# Substitutions in a nanobody against a Luteibacter DUF4224 protein

The surface at issue was a largely helical patch on a DUF4224 domain-containing protein from Luteibacter, where nonpolar side chains lay among charged ones.

Target sequence: MALFLTRDELVEISDRKQRAKVAAWLTANGYRFEIAADGWPRVLRAAVEAKLMPTSGKRTIQRKEPDFSAYGTSTKAA

Starting nanobody sequence: QVQLVETGGGLVQAGGSLRLSCATSGFTYSLFYAGWYRQAPGKERELVASISAFGRISYADSVKGRFTISRDNAKNTISLEMNSLKPDDTAVYYCNIREAANPDEDNWGQGTQVTVSS

Co-folded model of the target and the binder:
């Protein structure tokens, strides 16, 4: 299983075929991403799973602020 | 607007089987979290089984080996096959979906009653 979403998956969730439009859609919907050398956004699978999971659970997973410097430049941090 | 309808509940003897279905109204999106939850009277709602947006399946310990969650894209349904039912499984069962395309929307069905008699 790849670390990042595939291009097909990005096209599917955004209903966009152009990489710039995919990136704009990700920003508008609160997804964090970086732009790869080929111009396509890189979105971690773990980030998508975390965003979609219920907020219940044994620990408060979203309580700590992530270290964005470890992932490179964030385009729209909330 | 996504709508969810649970069916397949009912009264069954201990040791019996039921199959719950969660039908979506309209189009099923390709990347979504789906879960079955249950709530017995006087208890908190608990997660029973889930399938992540990328197909990872998880079960509560109390149902592992007895329940099977599945997704049928051709029929736009999420199913919960329940075998070897116990009186402790008696609850209202709810379907829940969160779509990657609409990540801020939490979608729940109305629930279906499962009653297991001893």

Every structure and effect described here was computed by a predictive model, not measured. Numbering is sequential along each chain and follows no antibody scheme. Each variant was made from the best design so far, called the reference, and compared with it.

## A100T/A101Y

All told, the A100T/A101Y variant was predicted to bind the target more weakly and was dropped. Two CDR3 alanines gave way to a branched polar residue and a large aromatic one. Neither the starting design nor the variant could be placed reliably on the target, so contacts offered no explanation.

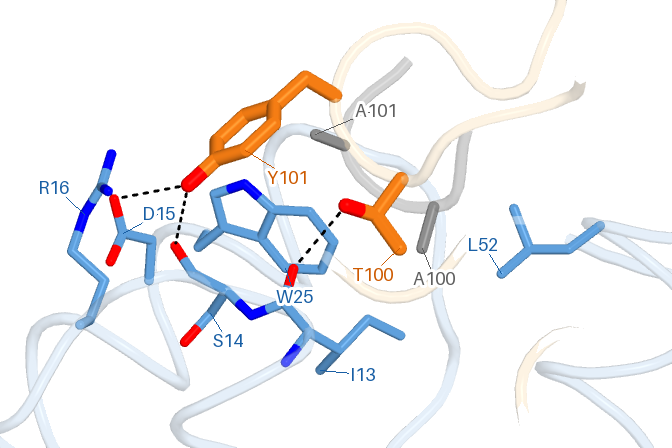
A100T/A101Y near target I13, W25 and L52, with the old binder laid onto the new pose, old side chains gray, new ones orange and target residues blue. Dashes in these pictures mark polar contacts in a single prediction; the text goes by what most predictions agree on, which may be fewer bonds.

## R98F

In comparison to the reference, the binder carrying R98F showed a loss of predicted affinity. Exchanging a flexible, positive CDR3 side chain for a nonpolar ring left the binding mode unresolved, and the starting design stayed.

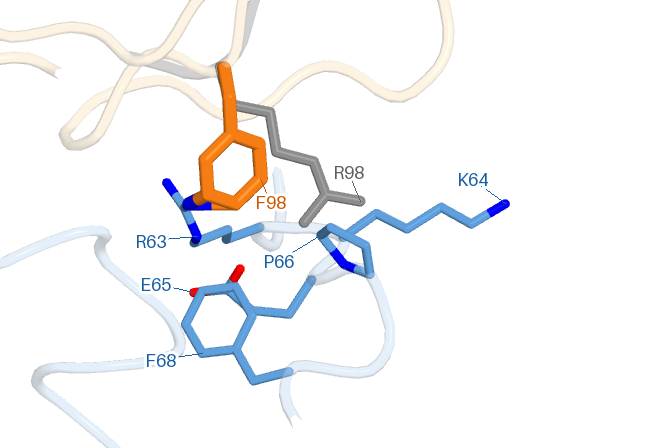
R98F near target R63, E65 and F68, overlaid in the new pose.

## F54Y/E99S

With F54Y/E99S in place, the binder was predicted to bind far more tightly, and it became the reference. A defined pose emerged. In CDR2, Y54 lay against target M1, R45, V48 and E49, with a hydrogen bond to R45 and a backbone hydrogen bond to E49. In CDR3, S99 only grazed target L52. The added hydroxyl may have helped, as may removing a negative charge near a glutamate-bearing surface, but neither substitution was tested alone.

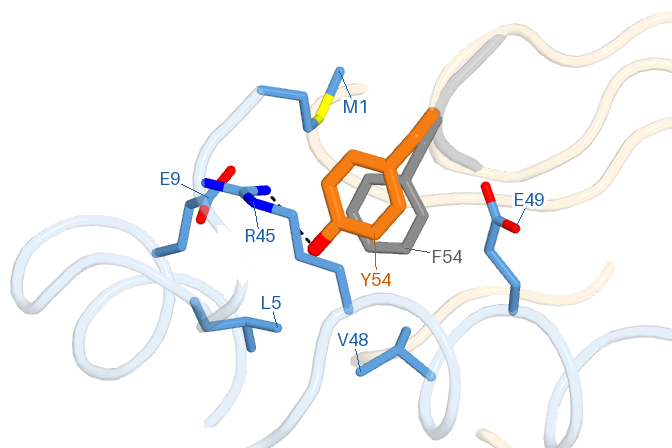
F54Y near target M1, R45, V48 and E49, overlaid in the new pose.

## L31I/Y33H/A101P

L31I/Y33H/A101P was, by prediction, highly detrimental to binding and was discarded. In the reference's CDR1, L31 rested on target L5 and E9, and Y33 on target L52, M53 and P54, while A101 in CDR3 met target I13. The variant had no dependable pose. Altered branching, a smaller polar ring or a constrained backbone could each have disturbed this largely nonpolar fit.

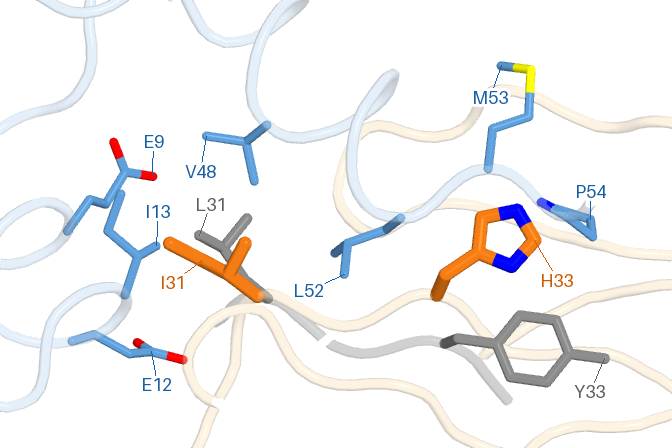
L31I/Y33H near target E9, I13, L52, M53 and P54.

## T28G/S30I/P103G

Overall, the T28G/S30I/P103G variant was expected to bind much more weakly, so the reference stood. T28 and S30 in CDR1 had only brushed target E12, whereas P103 in CDR3 had sat against target Y31 and K51. The pose became uncertain. Glycine offers little packing surface and loosens loops, a plausible cost, although I30 may also have contributed.

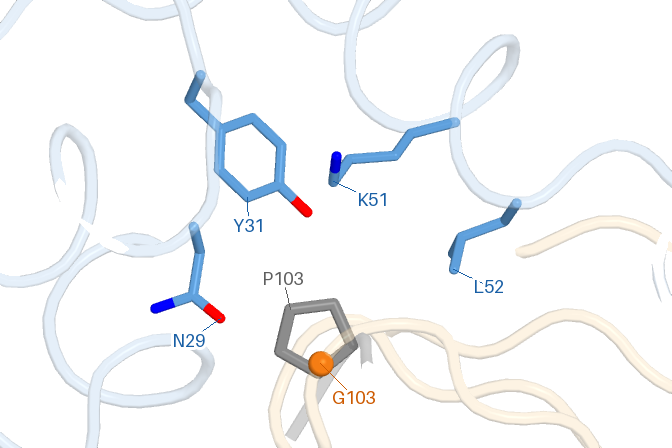
P103G near target N29, Y31, K51 and L52.

## Y54F/P103A

Compared with the reference, the binder carrying Y54F/P103A showed a large loss of computed affinity and was set aside. It lacked both the hydroxyl of Y54, a residue that had hydrogen-bonded to target R45, and the proline ring that had met target Y31 and K51. No reliable pose remained, and the two effects could not be separated.

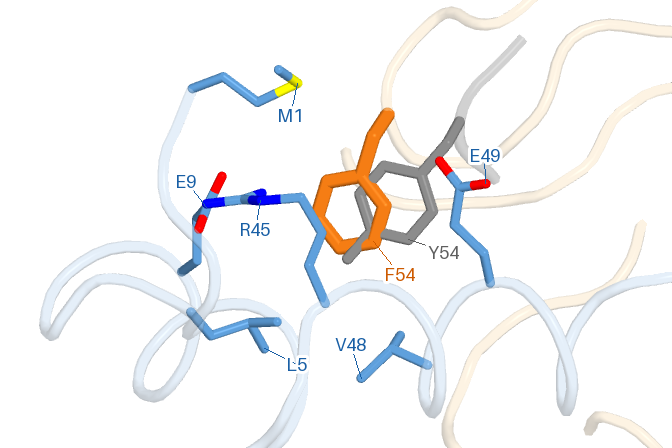
Y54F near target M1, R45, V48 and E49.

## T28R/Y29S

Once T28R/Y29S was introduced, the binder was modelled as binding more tightly, and both CDR1 substitutions were carried forward. The pose shifted. Where T28 had skimmed target E12, R28 hydrogen-bonded to the backbone of target E12 and I13 and lay against D15. Y29 had lacked a steady partner, but S29 packed against target E12. Arginine's reach and positive charge probably suited these carbonyls and acids, while the small serine may have allowed a closer approach.

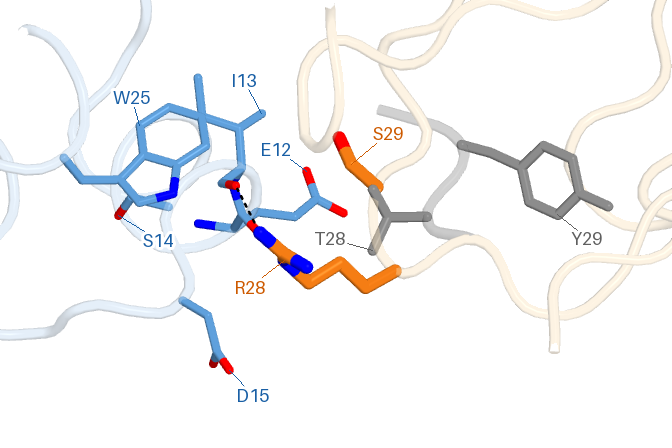
T28R/Y29S near target E12, I13 and D15, overlaid in the new pose.

## A53P/N102D/E105K

A53P/N102D/E105K was predicted to benefit binding and gave the next reference. In CDR2, A53 had made glancing contact with target E49 and L52, whereas P53 settled against E49, perhaps also steadying its loop. CDR3 positions 102 and 105 had no lasting target contact before or after, so contacts could not explain any contribution from their new charges.

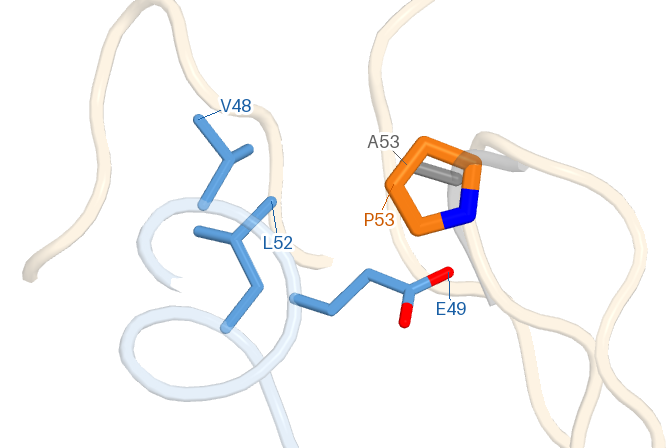
A53P near target V48, E49 and L52.

## P103I/D104W

Taken together, P103I/D104W weakened predicted binding and was not kept. I103 retained the proline's contacts with target Y31 and K51 but lost N29. D104 had grazed target K51, while W104 reached target N29, G30 and K76. As the pose moved, binder S29, N96 and R98 gained contacts, and binder S52 stopped packing against target E49. New contacts alone thus did not guarantee a better design.

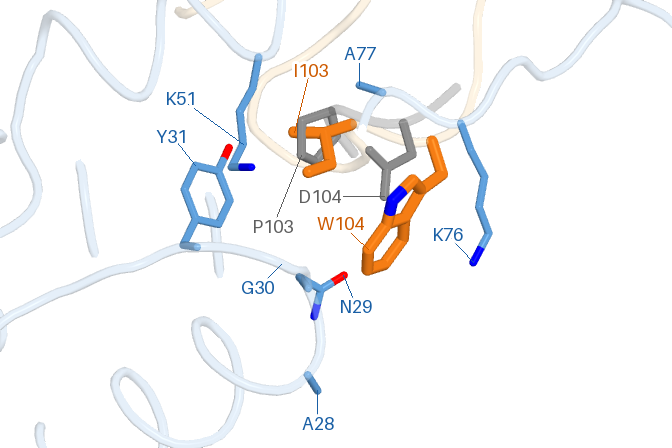
P103I/D104W near target N29, Y31, K51 and K76, overlaid in the new pose.

## R28I/L31A/Y54H

Relative to the reference, the binder carrying R28I/L31A/Y54H showed a steep fall in predicted affinity and was dropped. It could no longer be placed with confidence. Isoleucine could not supply arginine's side-chain hydrogen bonds, alanine lacked leucine's reach toward target L5, E9 and I13, and histidine changed the ring facing target R45 and E49. Any of these might have been responsible.

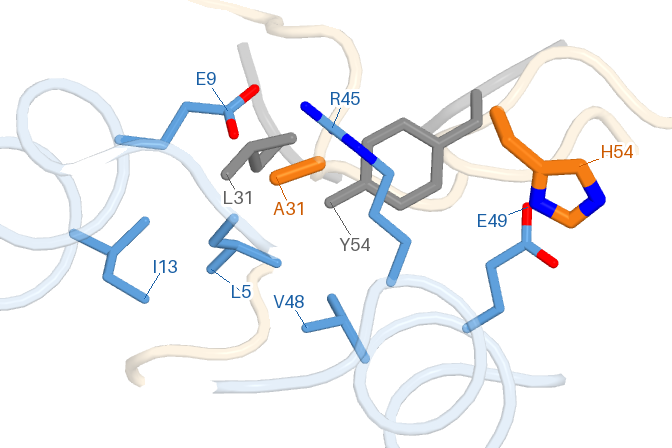
L31A/Y54H near target L5, I13, R45 and E49, with the variant laid onto the earlier pose.

## R28Y/R98P

With R28Y/R98P, the binder was expected to bind far more loosely, and the reference was retained. R98 had lain along target L52 and hydrogen-bonded to the backbone of target M53, much as R28 engaged the backbone of target E12 and I13. The variant had no clear pose, possibly because these bonds were lost or because proline distorted CDR3.

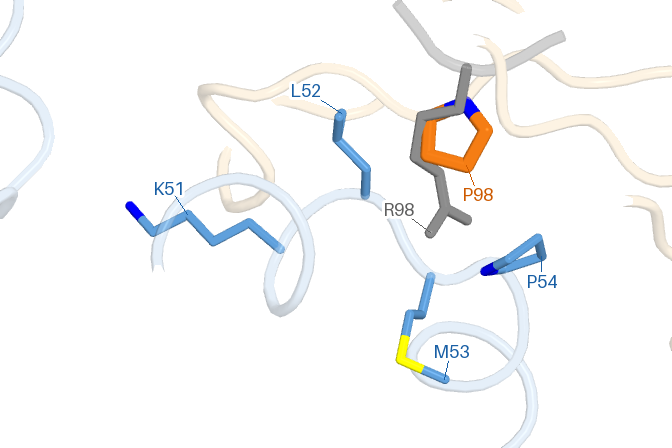
R98P near target K51, L52, M53 and P54.

## R28Y/P53G

R28Y/P53G was computed to be detrimental to binding and was left behind. Y28 merely brushed target E12, without the arginine's hydrogen bonds, and G53 lost the proline's hold on target E49. In the shifted pose, binder S30 and Y54 found hydrogen bonds to target E12 and E9, respectively, but binder S29 and S52 lost contacts. The gains apparently did not compensate.

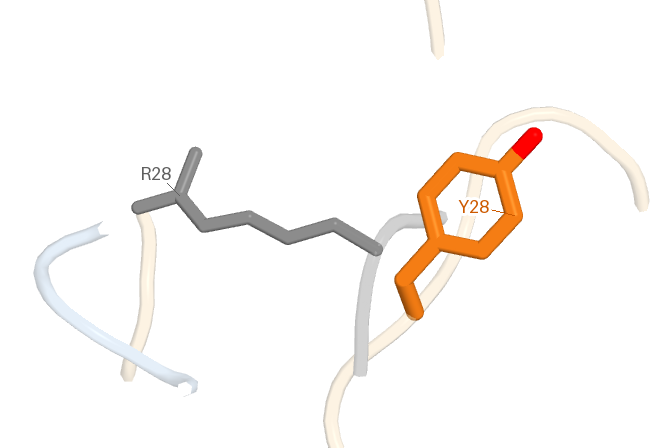
R28Y overlaid in the new pose, with no target residue close enough to draw.

## S99F/A101M

All told, the S99F/A101M variant was predicted to bind far more weakly and was discarded. S99 had lightly touched target L52, and A101 had fitted against target I13. With both enlarged, no trustworthy pose was found, suggesting limited room at one or both CDR3 positions.

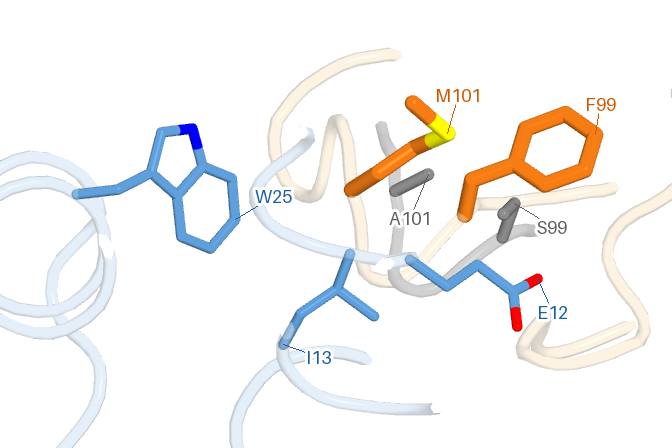
S99F/A101M near target E12, I13 and W25.

## P103F

Against the reference, the binder carrying P103F showed a large loss of modelled affinity, so proline stayed. F103 still met target N29 and K51 but no longer Y31. Binder A100 also lost its packing against target I13, although binder S29 gained contact there. This single substitution isolated position 103, where proline's compact ring probably both fitted the target and held CDR3 in shape.

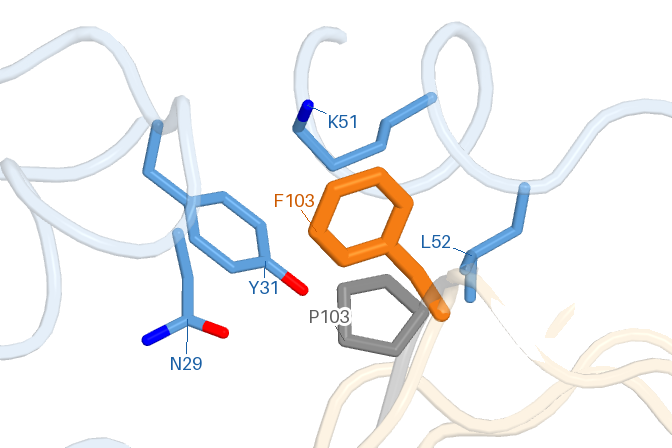
P103F near target N29, Y31, K51 and L52.

## F32Y/Y54F

After F32Y/Y54F, the binder was predicted to bind about as before, and the reference was unchanged. In CDR1, Y32 gave up a faint contact with target L52. F54 lost the hydrogen bond to target R45 but packed against target L5, R45, V48 and E49. The pose shifted, with binder S30 gaining hydrogen bonds to target E12 as binder R28 lost its own to that residue. The Y54 hydroxyl therefore seemed dispensable in this setting.

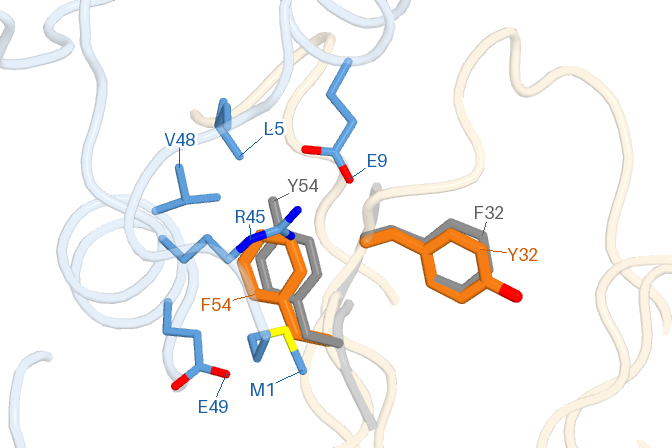
F32Y/Y54F with target L5, R45, V48 and E49, overlaid in the new pose.

## I57P

I57P was expected to be beneficial for binding and was kept. Neither residue at this CDR2 position made steady contact with the target. Nearby, binder Y54 gained a hydrogen bond to the backbone of target R45, while target E49 lost its packing with Y54 and its hydrogen bond with binder S52. Proline may have acted through loop shape, but the contacts did not clearly explain the gain.

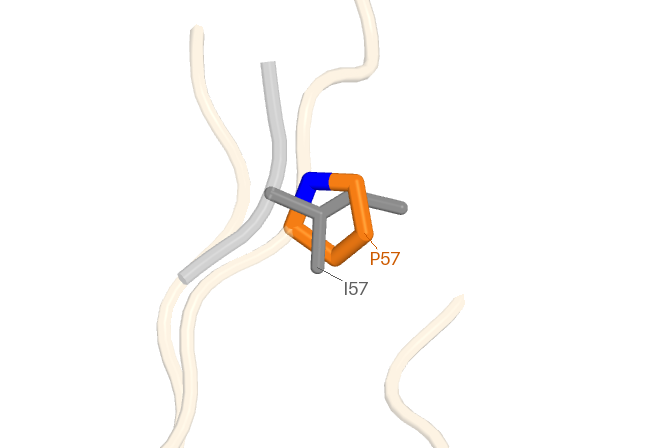
I57P, with no target residue close enough to draw.

## A101G/P103V

Overall, the A101G/P103V variant was predicted to bind much more weakly and was not adopted. G101 only skimmed target I13 and W25, where alanine had packed against I13. V103 kept target Y31 and K51 but traded N29 for L52, and binder R98 gained a hydrogen bond to the backbone of target L52. Reduced packing and a more flexible CDR3 were both plausible causes.

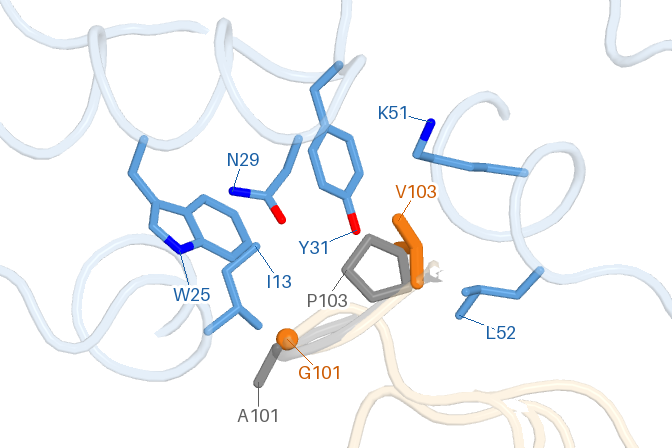
A101G/P103V near target I13, W25, Y31 and K51.

## The resulting design and what the target favored

The best design carried T28R/Y29S/A53P/F54Y/I57P/E99S/N102D/E105K. It had a confidently modelled interface and was predicted to bind far better than the start.

Final sequence: QVQLVETGGGLVQAGGSLRLSCATSGFRSSLFYAGWYRQAPGKERELVASISPYGRPSYADSVKGRFTISRDNAKNTISLEMNSLKPDDTAVYYCNIRSAADPDKDNWGQGTQVTVSS

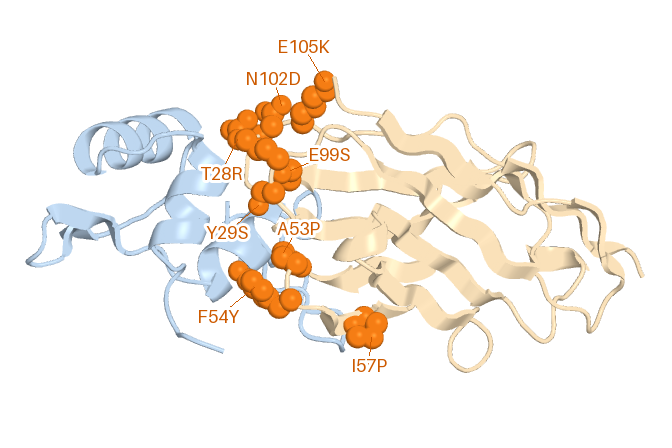
The whole final complex, with the target pale blue, the binder pale orange and side chains that differ from the start as orange spheres.

The predictions favored nonpolar packing bordered by polar contacts. In CDR1, that meant a long hydrogen-bond donor, R28, and a small polar S29 near target E12, with aliphatic L31 against target L5 and I13 and aromatic Y33 over target L52 to P54. Framework L47 also met target P54. In CDR2, it meant a tyrosine, or possibly phenylalanine, at 54 beside target R45, with prolines at 53 and 57. Binder S52 packed against target E49 and R56 formed a salt bridge with it, though neither was varied. In CDR3, it meant arginine at 98 along target L52, small alanines at 100 and 101 against target I13, and proline at 103 against target N29, Y31 and K51.

The predictions disfavored bulk at binder positions 99 to 101, new glycines in the loops, and replacing R28, L31, R98 or P103. Only R98F, P103F and I57P were tested alone, so the other preferences remained inferences from combined substitutions.